The target is a phage tail assembly chaperone-like domain-containing protein from Pseudomonas, or possibly one domain of it.

Target sequence: MFAKWIEEDGRFAFELTDNGGIEISDDEHAALFEPHQMVKIIGRGVDGRPELQDPPQPTADELAAIERTWRDNQLSLTDGVVTRHRDELEDGSETTLTATQYAELQTYRRVLRGWPESGEFPLKEHRPVAPSWLAIQSQ

The binding site spans a strand region around Arg11 and Phe14, a helix carrying His29 and Phe33, the stretch from Pro35 to Ile42, and a proline-rich loop leading into the helix bearing Glu62. The binder is an antibody Fv, numbered sequentially along each chain.

Starting design: VH: EVQLVESGGGLVQPGGSLRLSCAASGFTLSYDFIHWVRQAPGKGLEWVASILASRGYTYYADSVKGRFTISADTSKNTAYLQMNSLRAEDTAVYYCARHIAGYPNPLDYWGQGTLVTVSS VL: DIQMTQSPSSLSASVGDRVTITCRASQSIDYFLAWYQQKPGKAPKLLIYSGYRLQSGVPSRFSGSRSGTDFTLTISSLQPEDFATYYCQQSYSPSWTFGQGTKVEIK

Predicted structure:
Amino acid sequence: MFAKWIEEDGRFAFELTDNGGIEISDDEHAALFEPHQMVKIIGRGVDGRPELQDPPQPTADELAAIERTWRDNQLSLTDGVVTRHRDELEDGSETTLTATQYAELQTYRRVLRGWPESGEFPLKEHRPVAPSWLAIQSQ
Amino acid sequence: EVQLVESGGGLVQPGGSLRLSCAASGFTLSYDFIHWVRQAPGKGLEWVASILASRGYTYYADSVKGRFTISADTSKNTAYLQMNSLRAEDTAVYYCARHIAGYPNPLDYWGQGTLVTVSS
Amino acid sequence: DIQMTQSPSSLSASVGDRVTITCRASQSIDYFLAWYQQKPGKAPKLLIYSGYRLQSGVPSRFSGSRSGTDFTLTISSLQPEDFATYYCQQSYSPSWTFGQGTKVEIK
């Protein structure tokens, strides 16, 4: 059987008859499609032949996009806490956060906004750490 | 260029049978997974069955095991879903969809769907 | 089977809003998660695969992320054409289970 790389699709096309691709044995085809290999991709090897490969890891740009999304979500989740504190002050009500806690929240949000410019970006293990008293994960 | 066209839907009584077809063009069907996915009126998507015809692999949701049979005719580049012992809860739009085995894009092309109504 | 728990089941939002939808897998599925958009009377459309990768032709306002078994679809600035139902699906193993869907409606 024959395996032809299709450039526009970024994949092999398999045919029993010569399609202009590389001839592979039935055993080679069987190995590519083993059920326990379904978490692999069928990529182009260094010799141009189809081979099982691990899925590509996220690129630097993809990791950066992931980290920007995470940062934006953290800012969004804390917007309501900021609004609540400001509304409580305006009403003359006793605030849910202490002045110290509010200052810590504002510091966290400033660090979040600067996360993409950090020298540790986009390393997930170096994400800005929320104040310990802040419970934003359940919302 | 890649197209999937479902057919064979219709009205059937409980306990009846239908055979759905999924005609593929723009690719060789037998070397990709073909999935049947259904959607009951006003409900979500439910995976039903899958085939990789080149290897003879078939998979079924528990809700249809023993009643539905997925198959393919490679000479016609067409997959089939034989549905037997139909029940009211099988009423849905049935989609066929392509998944290139060994690629990161799961269901990248879908047909338009065919309606199956099981009603007395 | 791998269970996919999607939340919320529905939400109301305005054009320009940031929308976040979550999907939790009952076990590790690595990055084998896809997001689909479906408009009434239409077939689903693939938006995101591998948890974070945009399908060709999908606008960059869509993004996906993963934290362990939790996956997030984000629309950074909602457009009129984005009012639809969104589904996650695990592509890790043969049951290929979908989440129950999230309907995004105009407020």
């Amino acid at each position: 059987m024959f395996a032809k790389w299709i450039e526009e699709d970024g994949r092999f096309a398999f045919e029993l008859t010569d399609n202009g691709g590389i001839e592979i044995s039935d055993d080679e085809h069987a190995a590519l499609f083993e059920p326990h290999q379904m978490v692999k991709i069928i990529g182009r090897g260094v010799d141009g032949r189809p081979e099982l490969q691990d899925p590509p890891q996220p690129t630097a740009d993809e990791l950066a996009a992931i980290e920007r999304t995470w940062r934006d979500n953290q800012l969004s989740l804390t917007d309501g806490v900021v609004t609540r504190h400001r509304d409580e002050l305006e009403d003359g009500s006793e605030t849910t956060l202490t002045a110290t806690q509010y200052a810590e929240l504002q510091t966290y949000r400033r660090v979040l906004r600067g996360w993409p410019e950090s020298g540790e970006f986009p390393l997930k293990e170096h994400r800005p750490v929320a104040p310990s008293w802040l419970a934003i994960q359940s919302q | 260029e890649v197209q999937l066209v479902e057919s064979g839907g219709g009205l059937v009584q409980p306990g009846g049978s239908l055979r759905l077809s999924c005609a593929a063009s723009g690719f060789t069907l037998s070397y990709d997974f073909i999935h049947w996915v259904r959607q009951a009126p006003g409900k979500g998507l439910e995976w039903v069955a899958s085939i990789l015809a080149s290897r003879g692999y078939t998979y079924y949701a528990d809700s249809v095991k023993g009643r539905f049979t997925i198959s393919a005719d490679t000479s016609k580049n067409t997959a089939y879903l034989q549905m037997n012992s139909l029940r009211a809860e099988d009423t849905a739009v049935y989609y066929c969809a392509r998944h290139i085995a060994g690629y990161p894009n799961p269901l990248d092309y879908w047909g338009q769907g065919t309606l199956v109504t099981v009603s007395s | 089977d791998i269970q996919m728990t999607q939340s919320p089941s529905s939400l109301s939002a305005s054009v320009g809003d940031r929308v976040t939808i979550t999907c939790r897998a009952s076990q590790s599925i690595d990055y084998f998660l896809a997001w689909y958009q479906q408009k009434p009377g239409k077939a689903p459309k693939l938006l995101i695969y591998s948890g974070y990768r945009l399908q060709s032709g999908v606008p960059s306002r869509f993004s996906g992320s993963r934290s362990g078994t939790d996956f997030t679809l984000t629309i950074s600035s909602l457009q009129p054409e984005d009012f639809a139902t969104y589904y996650c699906q695990q592509s890790y193993s043969p049951s290929w289970t979908f989440g129950q869907g999230t309907k995004v409606e105009i407020k």

All structures, and all verdicts on whether binding rises, falls or holds, come from computation rather than measurement.

## Step 1: CDR-H2

Heavy-chain L52Y + R55M greatly decreases predicted affinity. Leu52 packs against target Phe33, and Arg55 against target His29, Ala30 and Phe33. The variant has no reliable pose, so crowding by tyrosine and loss of the arginine both remain possible causes.

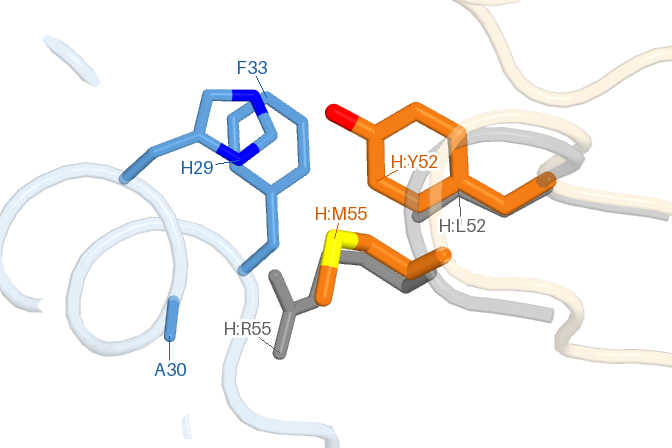
Heavy-chain L52Y + R55M overlaid on the earlier pose near target His29, Ala30 and Phe33, with old side chains gray, new ones orange and target residues blue. Throughout, dashed lines are the polar contacts of just the one model drawn; a bond that most other predictions lack is treated as absent in the text.

## Step 2: CDR-H2 and CDR-H3

Heavy-chain Y57M + Y103W is predicted to be neutral. Both tyrosines give up packing and hydrogen bonds to the target backbone, at Phe33 and Gly10 respectively, and their replacements make only glancing contact. New interactions may compensate, including a salt bridge from heavy-chain Asp32 to target Arg11. The starting design is retained.

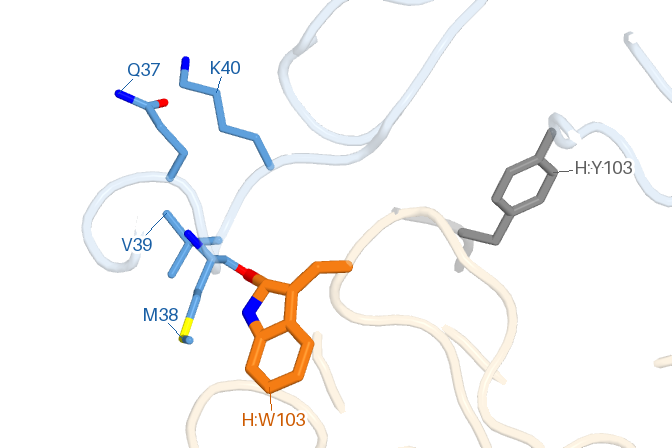
Heavy-chain Y103W near target Gln37 to Lys40, with the old binder overlaid on the new pose.

## Step 3: CDR-H3 and CDR-L1

Heavy-chain R98Y + light-chain F32W scores below the starting design. Removing Arg98 takes a like charge away from target Arg11, but the tyrosine finds no lasting contact. Light-chain Trp32 keeps target Pro55 and trades Val39 for Ile41. These contacts do not explain the decline.

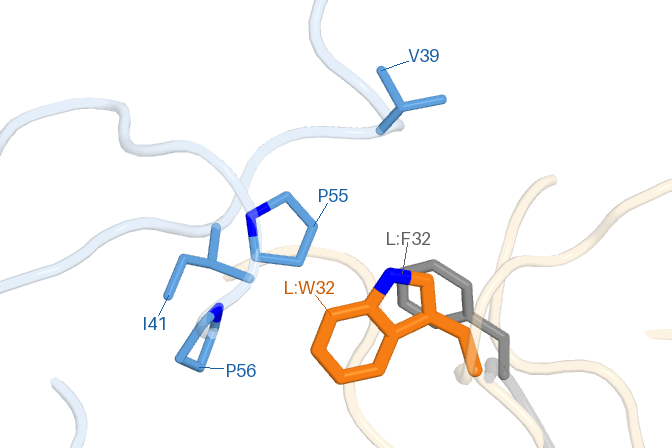
Light-chain F32W beside target Val39, Ile41, Pro55 and Pro56.

## Step 4: CDR-H1 and CDR-L2

With heavy-chain F27L + light-chain R53Y, predicted binding is sharply reduced. No dependable pose emerges. Tyrosine cannot reproduce the salt bridge from Arg53 to target Glu62, while Phe27, which has no stable target contact, may support its own loop.

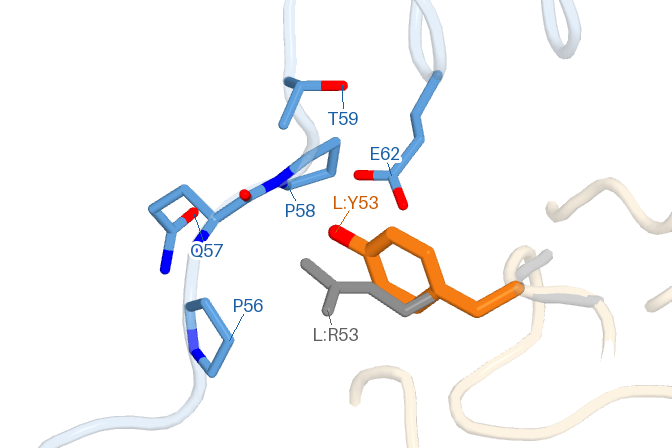
Light-chain R53Y overlaid on the earlier pose near target Pro56 to Thr59 and Glu62.

## Step 5: CDR-H1 and CDR-L2

Heavy-chain Y31V + light-chain R53Y ranks far lower. Again the pose is uncertain. Valine may be too short to cover target Phe14, Glu15 and His29 as Tyr31 does. However, R53Y is common to this step and the last, which casts suspicion on the lost salt bridge.

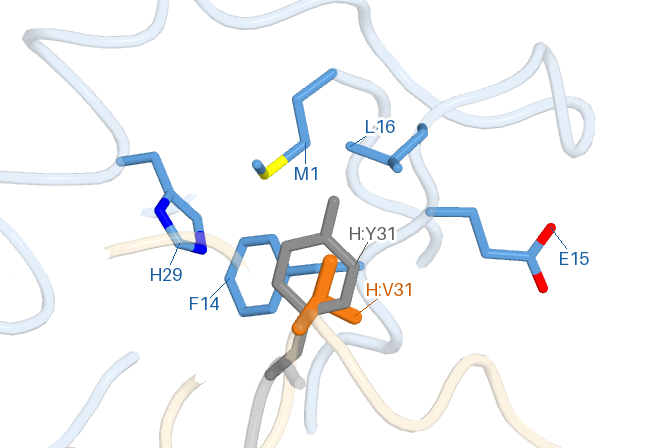
Heavy-chain Y31V near target Met1, Phe14, Glu15, Leu16 and His29.

## Step 6: CDR-H3

Predicted affinity increases with heavy-chain P104F + P106Y. Pro104 only grazes target Ile41, whereas phenylalanine packs against target Pro55 and Pro56, whose rings make good partners for an aromatic face. Tyr106 brushes target Arg11, although heavy-chain Tyr103 stops packing there. The new proline contacts plausibly explain the gain, and both mutations enter the working design.

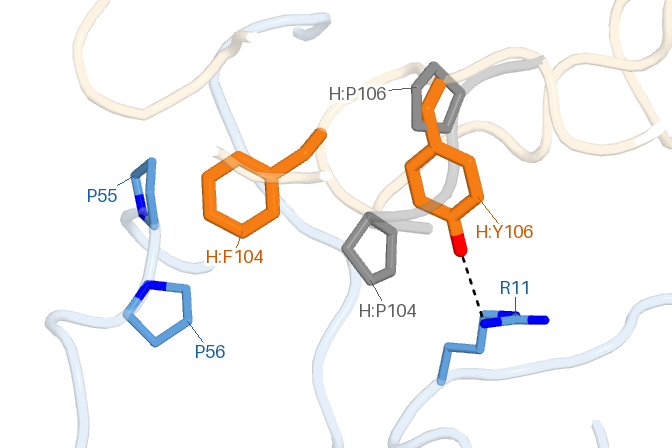
Heavy-chain P104F + P106Y near target Arg11, Pro55 and Pro56, with the old binder overlaid on the new pose.

## Step 7: CDR-H2 and CDR-L3

Heavy-chain R55N + light-chain Y92A is predicted to be deleterious. In the working design, Arg55 forms a salt bridge with target Asp26 and lies against His29 and Ala30. The shorter, uncharged asparagine merely skims target Phe33. Alanine also surrenders the packing of Tyr92 against target Val39, so either loss could matter.

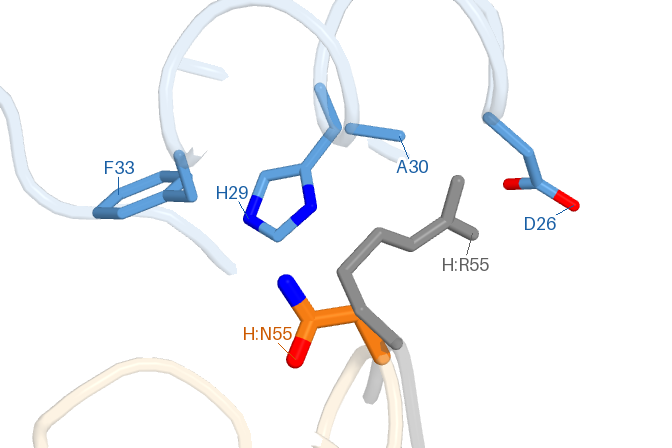
Heavy-chain R55N beside target Asp26, His29, Ala30 and Phe33.

## Step 8: CDR-L1 and CDR-L2

Light-chain F32W + Y52F scores above the working design. Trp32 preserves the packing against target Val39 and Pro55. Phe52 loses a hydrogen bond to target Glu62 but keeps packing there and on Pro58, and adds Ile66, suggesting that the hydroxyl is dispensable. Heavy-chain Tyr57 and Tyr103 also gain hydrogen bonds to the target backbone. Both mutations are carried forward, and the result hints that R98Y was the liability in step 3.

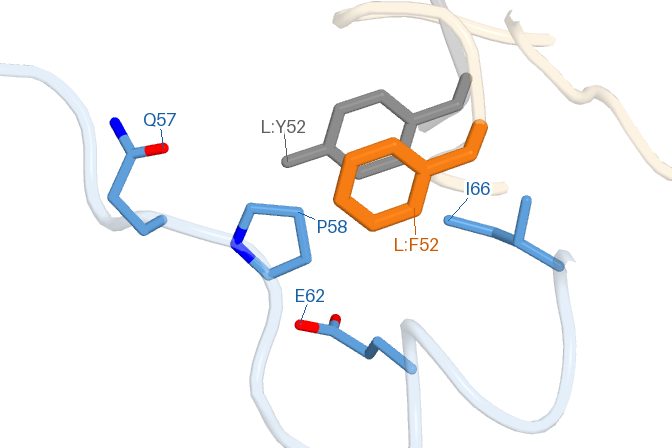
Light-chain Y52F beside target Gln57, Pro58, Glu62 and Ile66.

## Step 9: CDR-L2 and CDR-L3

Light-chain F52L + Y92K leaves predicted binding essentially unchanged. Leucine retains only Ile66 of the three target residues that Phe52 covers, while lysine still packs against target Val39, presumably through its hydrocarbon stem. New contact between heavy-chain Tyr59 and target Met38 may offset the loss. Neither mutation is kept.

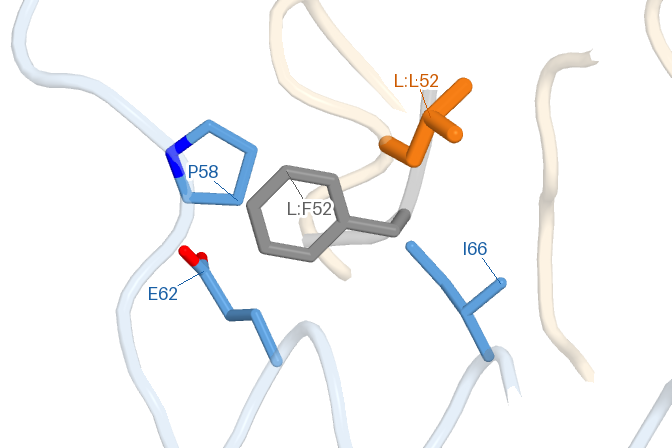
Light-chain F52L beside target Pro58, Glu62 and Ile66.

## Step 10: CDR-H1 and CDR-H3

Heavy-chain Y31L + Y103W ranks higher. Leu31 keeps target Phe14 and Glu15 and adds the hydrophobic Met1 and Leu16. Trp103 gives up a hydrogen bond to the backbone of target Asp9 but packs against Ile41 as well as Arg11. Broader nonpolar contact probably helps, though the two contributions cannot be separated. Both join the working design.

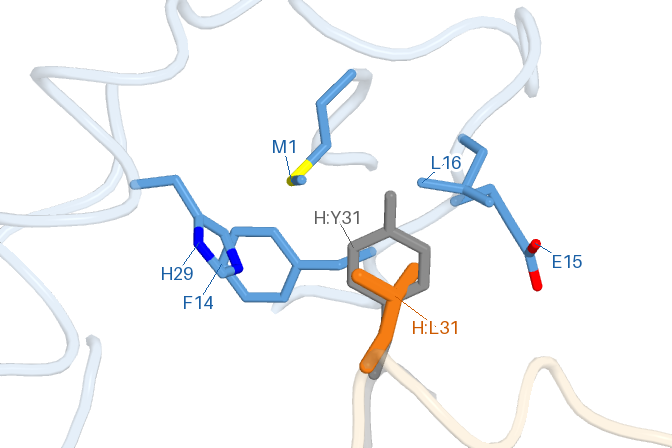
Heavy-chain Y31L among target Met1, Phe14, Glu15, Leu16 and His29.

## Step 11: CDR-L1

Predicted binding is improved by light-chain Y31S + W32L. Serine abandons the contact of Tyr31 with target Pro58, and leucine only grazes target Met38 and Val39, where tryptophan packed against Val39 and Pro55. These losses do not explain a gain. Smaller side chains may let the antibody settle differently, since heavy-chain Arg55 and Trp103 pick up target Phe33 and Gly10, respectively. Both mutations are adopted.

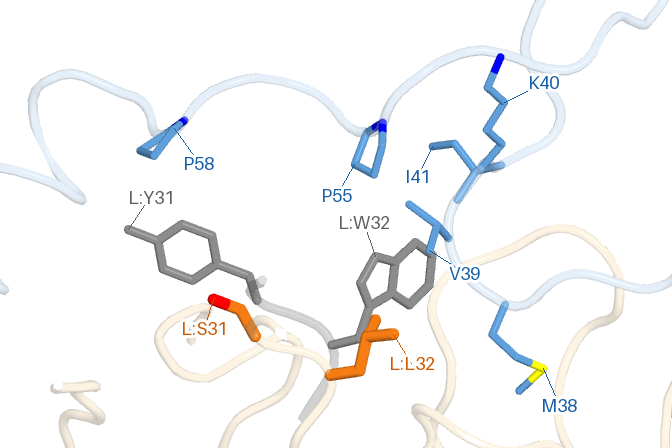
Light-chain Y31S + W32L near target Met38 to Ile41, Pro55 and Pro58.

## Step 12: CDR-H2 and CDR-H3

Heavy-chain R55N + W103Y scores below the working design. Asn55 retains only packing against target His29, losing the hydrogen bond there, the Asp26 salt bridge and the contacts with Ala30 and Phe33. Tyr103 just reaches target Ile41, whereas tryptophan covers Gly10, Arg11 and Ile41. Both losses probably contribute.

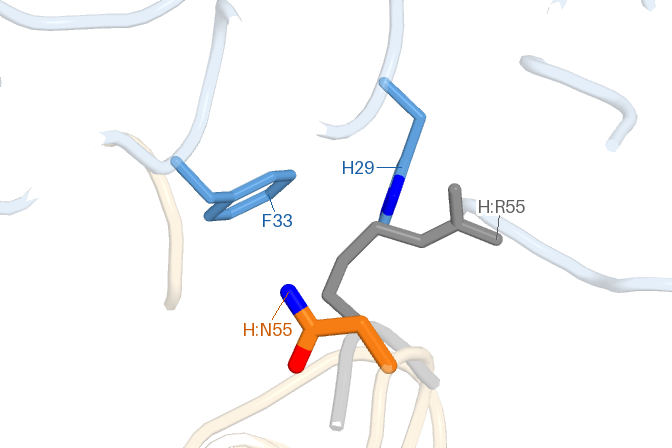
Heavy-chain R55N near target His29 and Phe33, with the old binder overlaid on the new pose.

## Step 13: CDR-H2 and CDR-L3

For heavy-chain R55N + light-chain Y92W, predicted affinity decreases. Asn55 hydrogen-bonds to target His29 but again forms no salt bridge. Trp92, like the tyrosine it replaces, touches the target only lightly around Met38. Every variant lacking Arg55 has ranked lower, which suggests that its reach and charge matter, although it is never mutated alone.

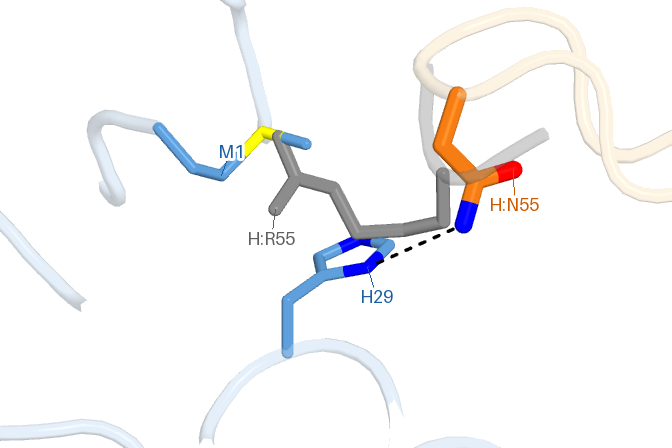
Heavy-chain R55N near target Met1 and His29, with the old binder overlaid on the new pose.

## Step 14: CDR-H2 and CDR-H3

Heavy-chain Y57T + G102I is predicted to be strongly deleterious. Threonine loses the packing and hydrogen bonds that Tyr57 makes with target Phe33 and His36. Gly102 pairs backbone to backbone with target Ile42, whereas isoleucine only brushes target Leu32. The pose shifts, and heavy-chain Arg55 parts from target Asp26 and His29. Since Y57M was tolerated in step 2, added bulk at position 102 is the likelier cause.

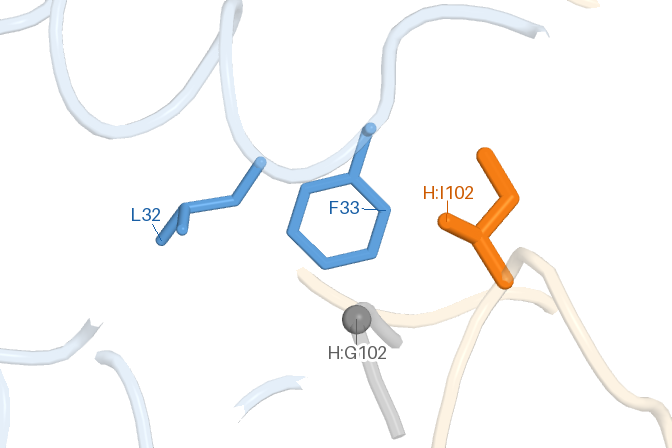
Heavy-chain G102I near target Leu32 and Phe33, with the old binder overlaid on the new pose.

## The final design

The best design is that of step 11, which ranks far above the start and has a confidently predicted interface. It carries heavy-chain Y31L + Y103W + P104F + P106Y and light-chain Y31S + F32L + Y52F.

Final design: VH: EVQLVESGGGLVQPGGSLRLSCAASGFTLSLDFIHWVRQAPGKGLEWVASILASRGYTYYADSVKGRFTISADTSKNTAYLQMNSLRAEDTAVYYCARHIAGWFNYLDYWGQGTLVTVSS VL: DIQMTQSPSSLSASVGDRVTITCRASQSIDSLLAWYQQKPGKAPKLLIYSGFRLQSGVPSRFSGSRSGTDFTLTISSLQPEDFATYYCQQSYSPSWTFGQGTKVEIK

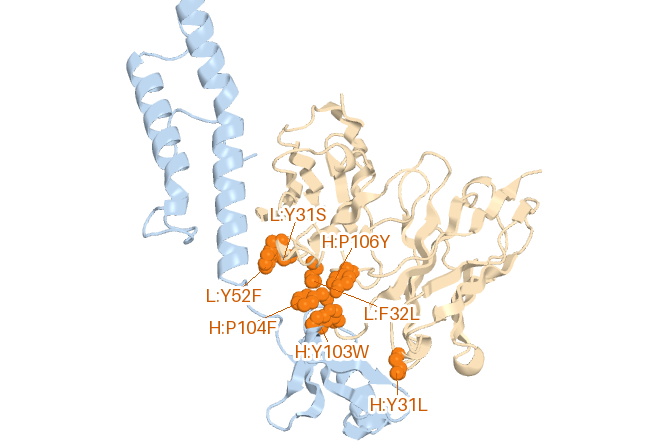
The final complex, with the target pale blue, the binder pale orange and side chains that differ from the start as orange spheres.

## What the target wants

The predictions favor broad nonpolar packing from the heavy chain: leucine at 31 against target Met1, Phe14 and Leu16, tryptophan at 103 against target Arg11 and Ile41, and phenylalanine at 104 near target Pro56. They also favor keeping heavy-chain Leu52 and Tyr57 against target Phe33, and Gly102 for its backbone pairing with target Ile42. Two arginines appear to anchor the interface, heavy-chain Arg55 at target Asp26 and light-chain Arg53 at target Glu62.

In the light chain, phenylalanine at 52 suits target Pro58 and Ile66, and smaller residues are preferred at 31 and 32. The changes to avoid, each inferred from paired mutations, are replacing either anchoring arginine, enlarging heavy-chain Gly102, and swapping heavy-chain Arg98 for tyrosine merely to remove a like charge.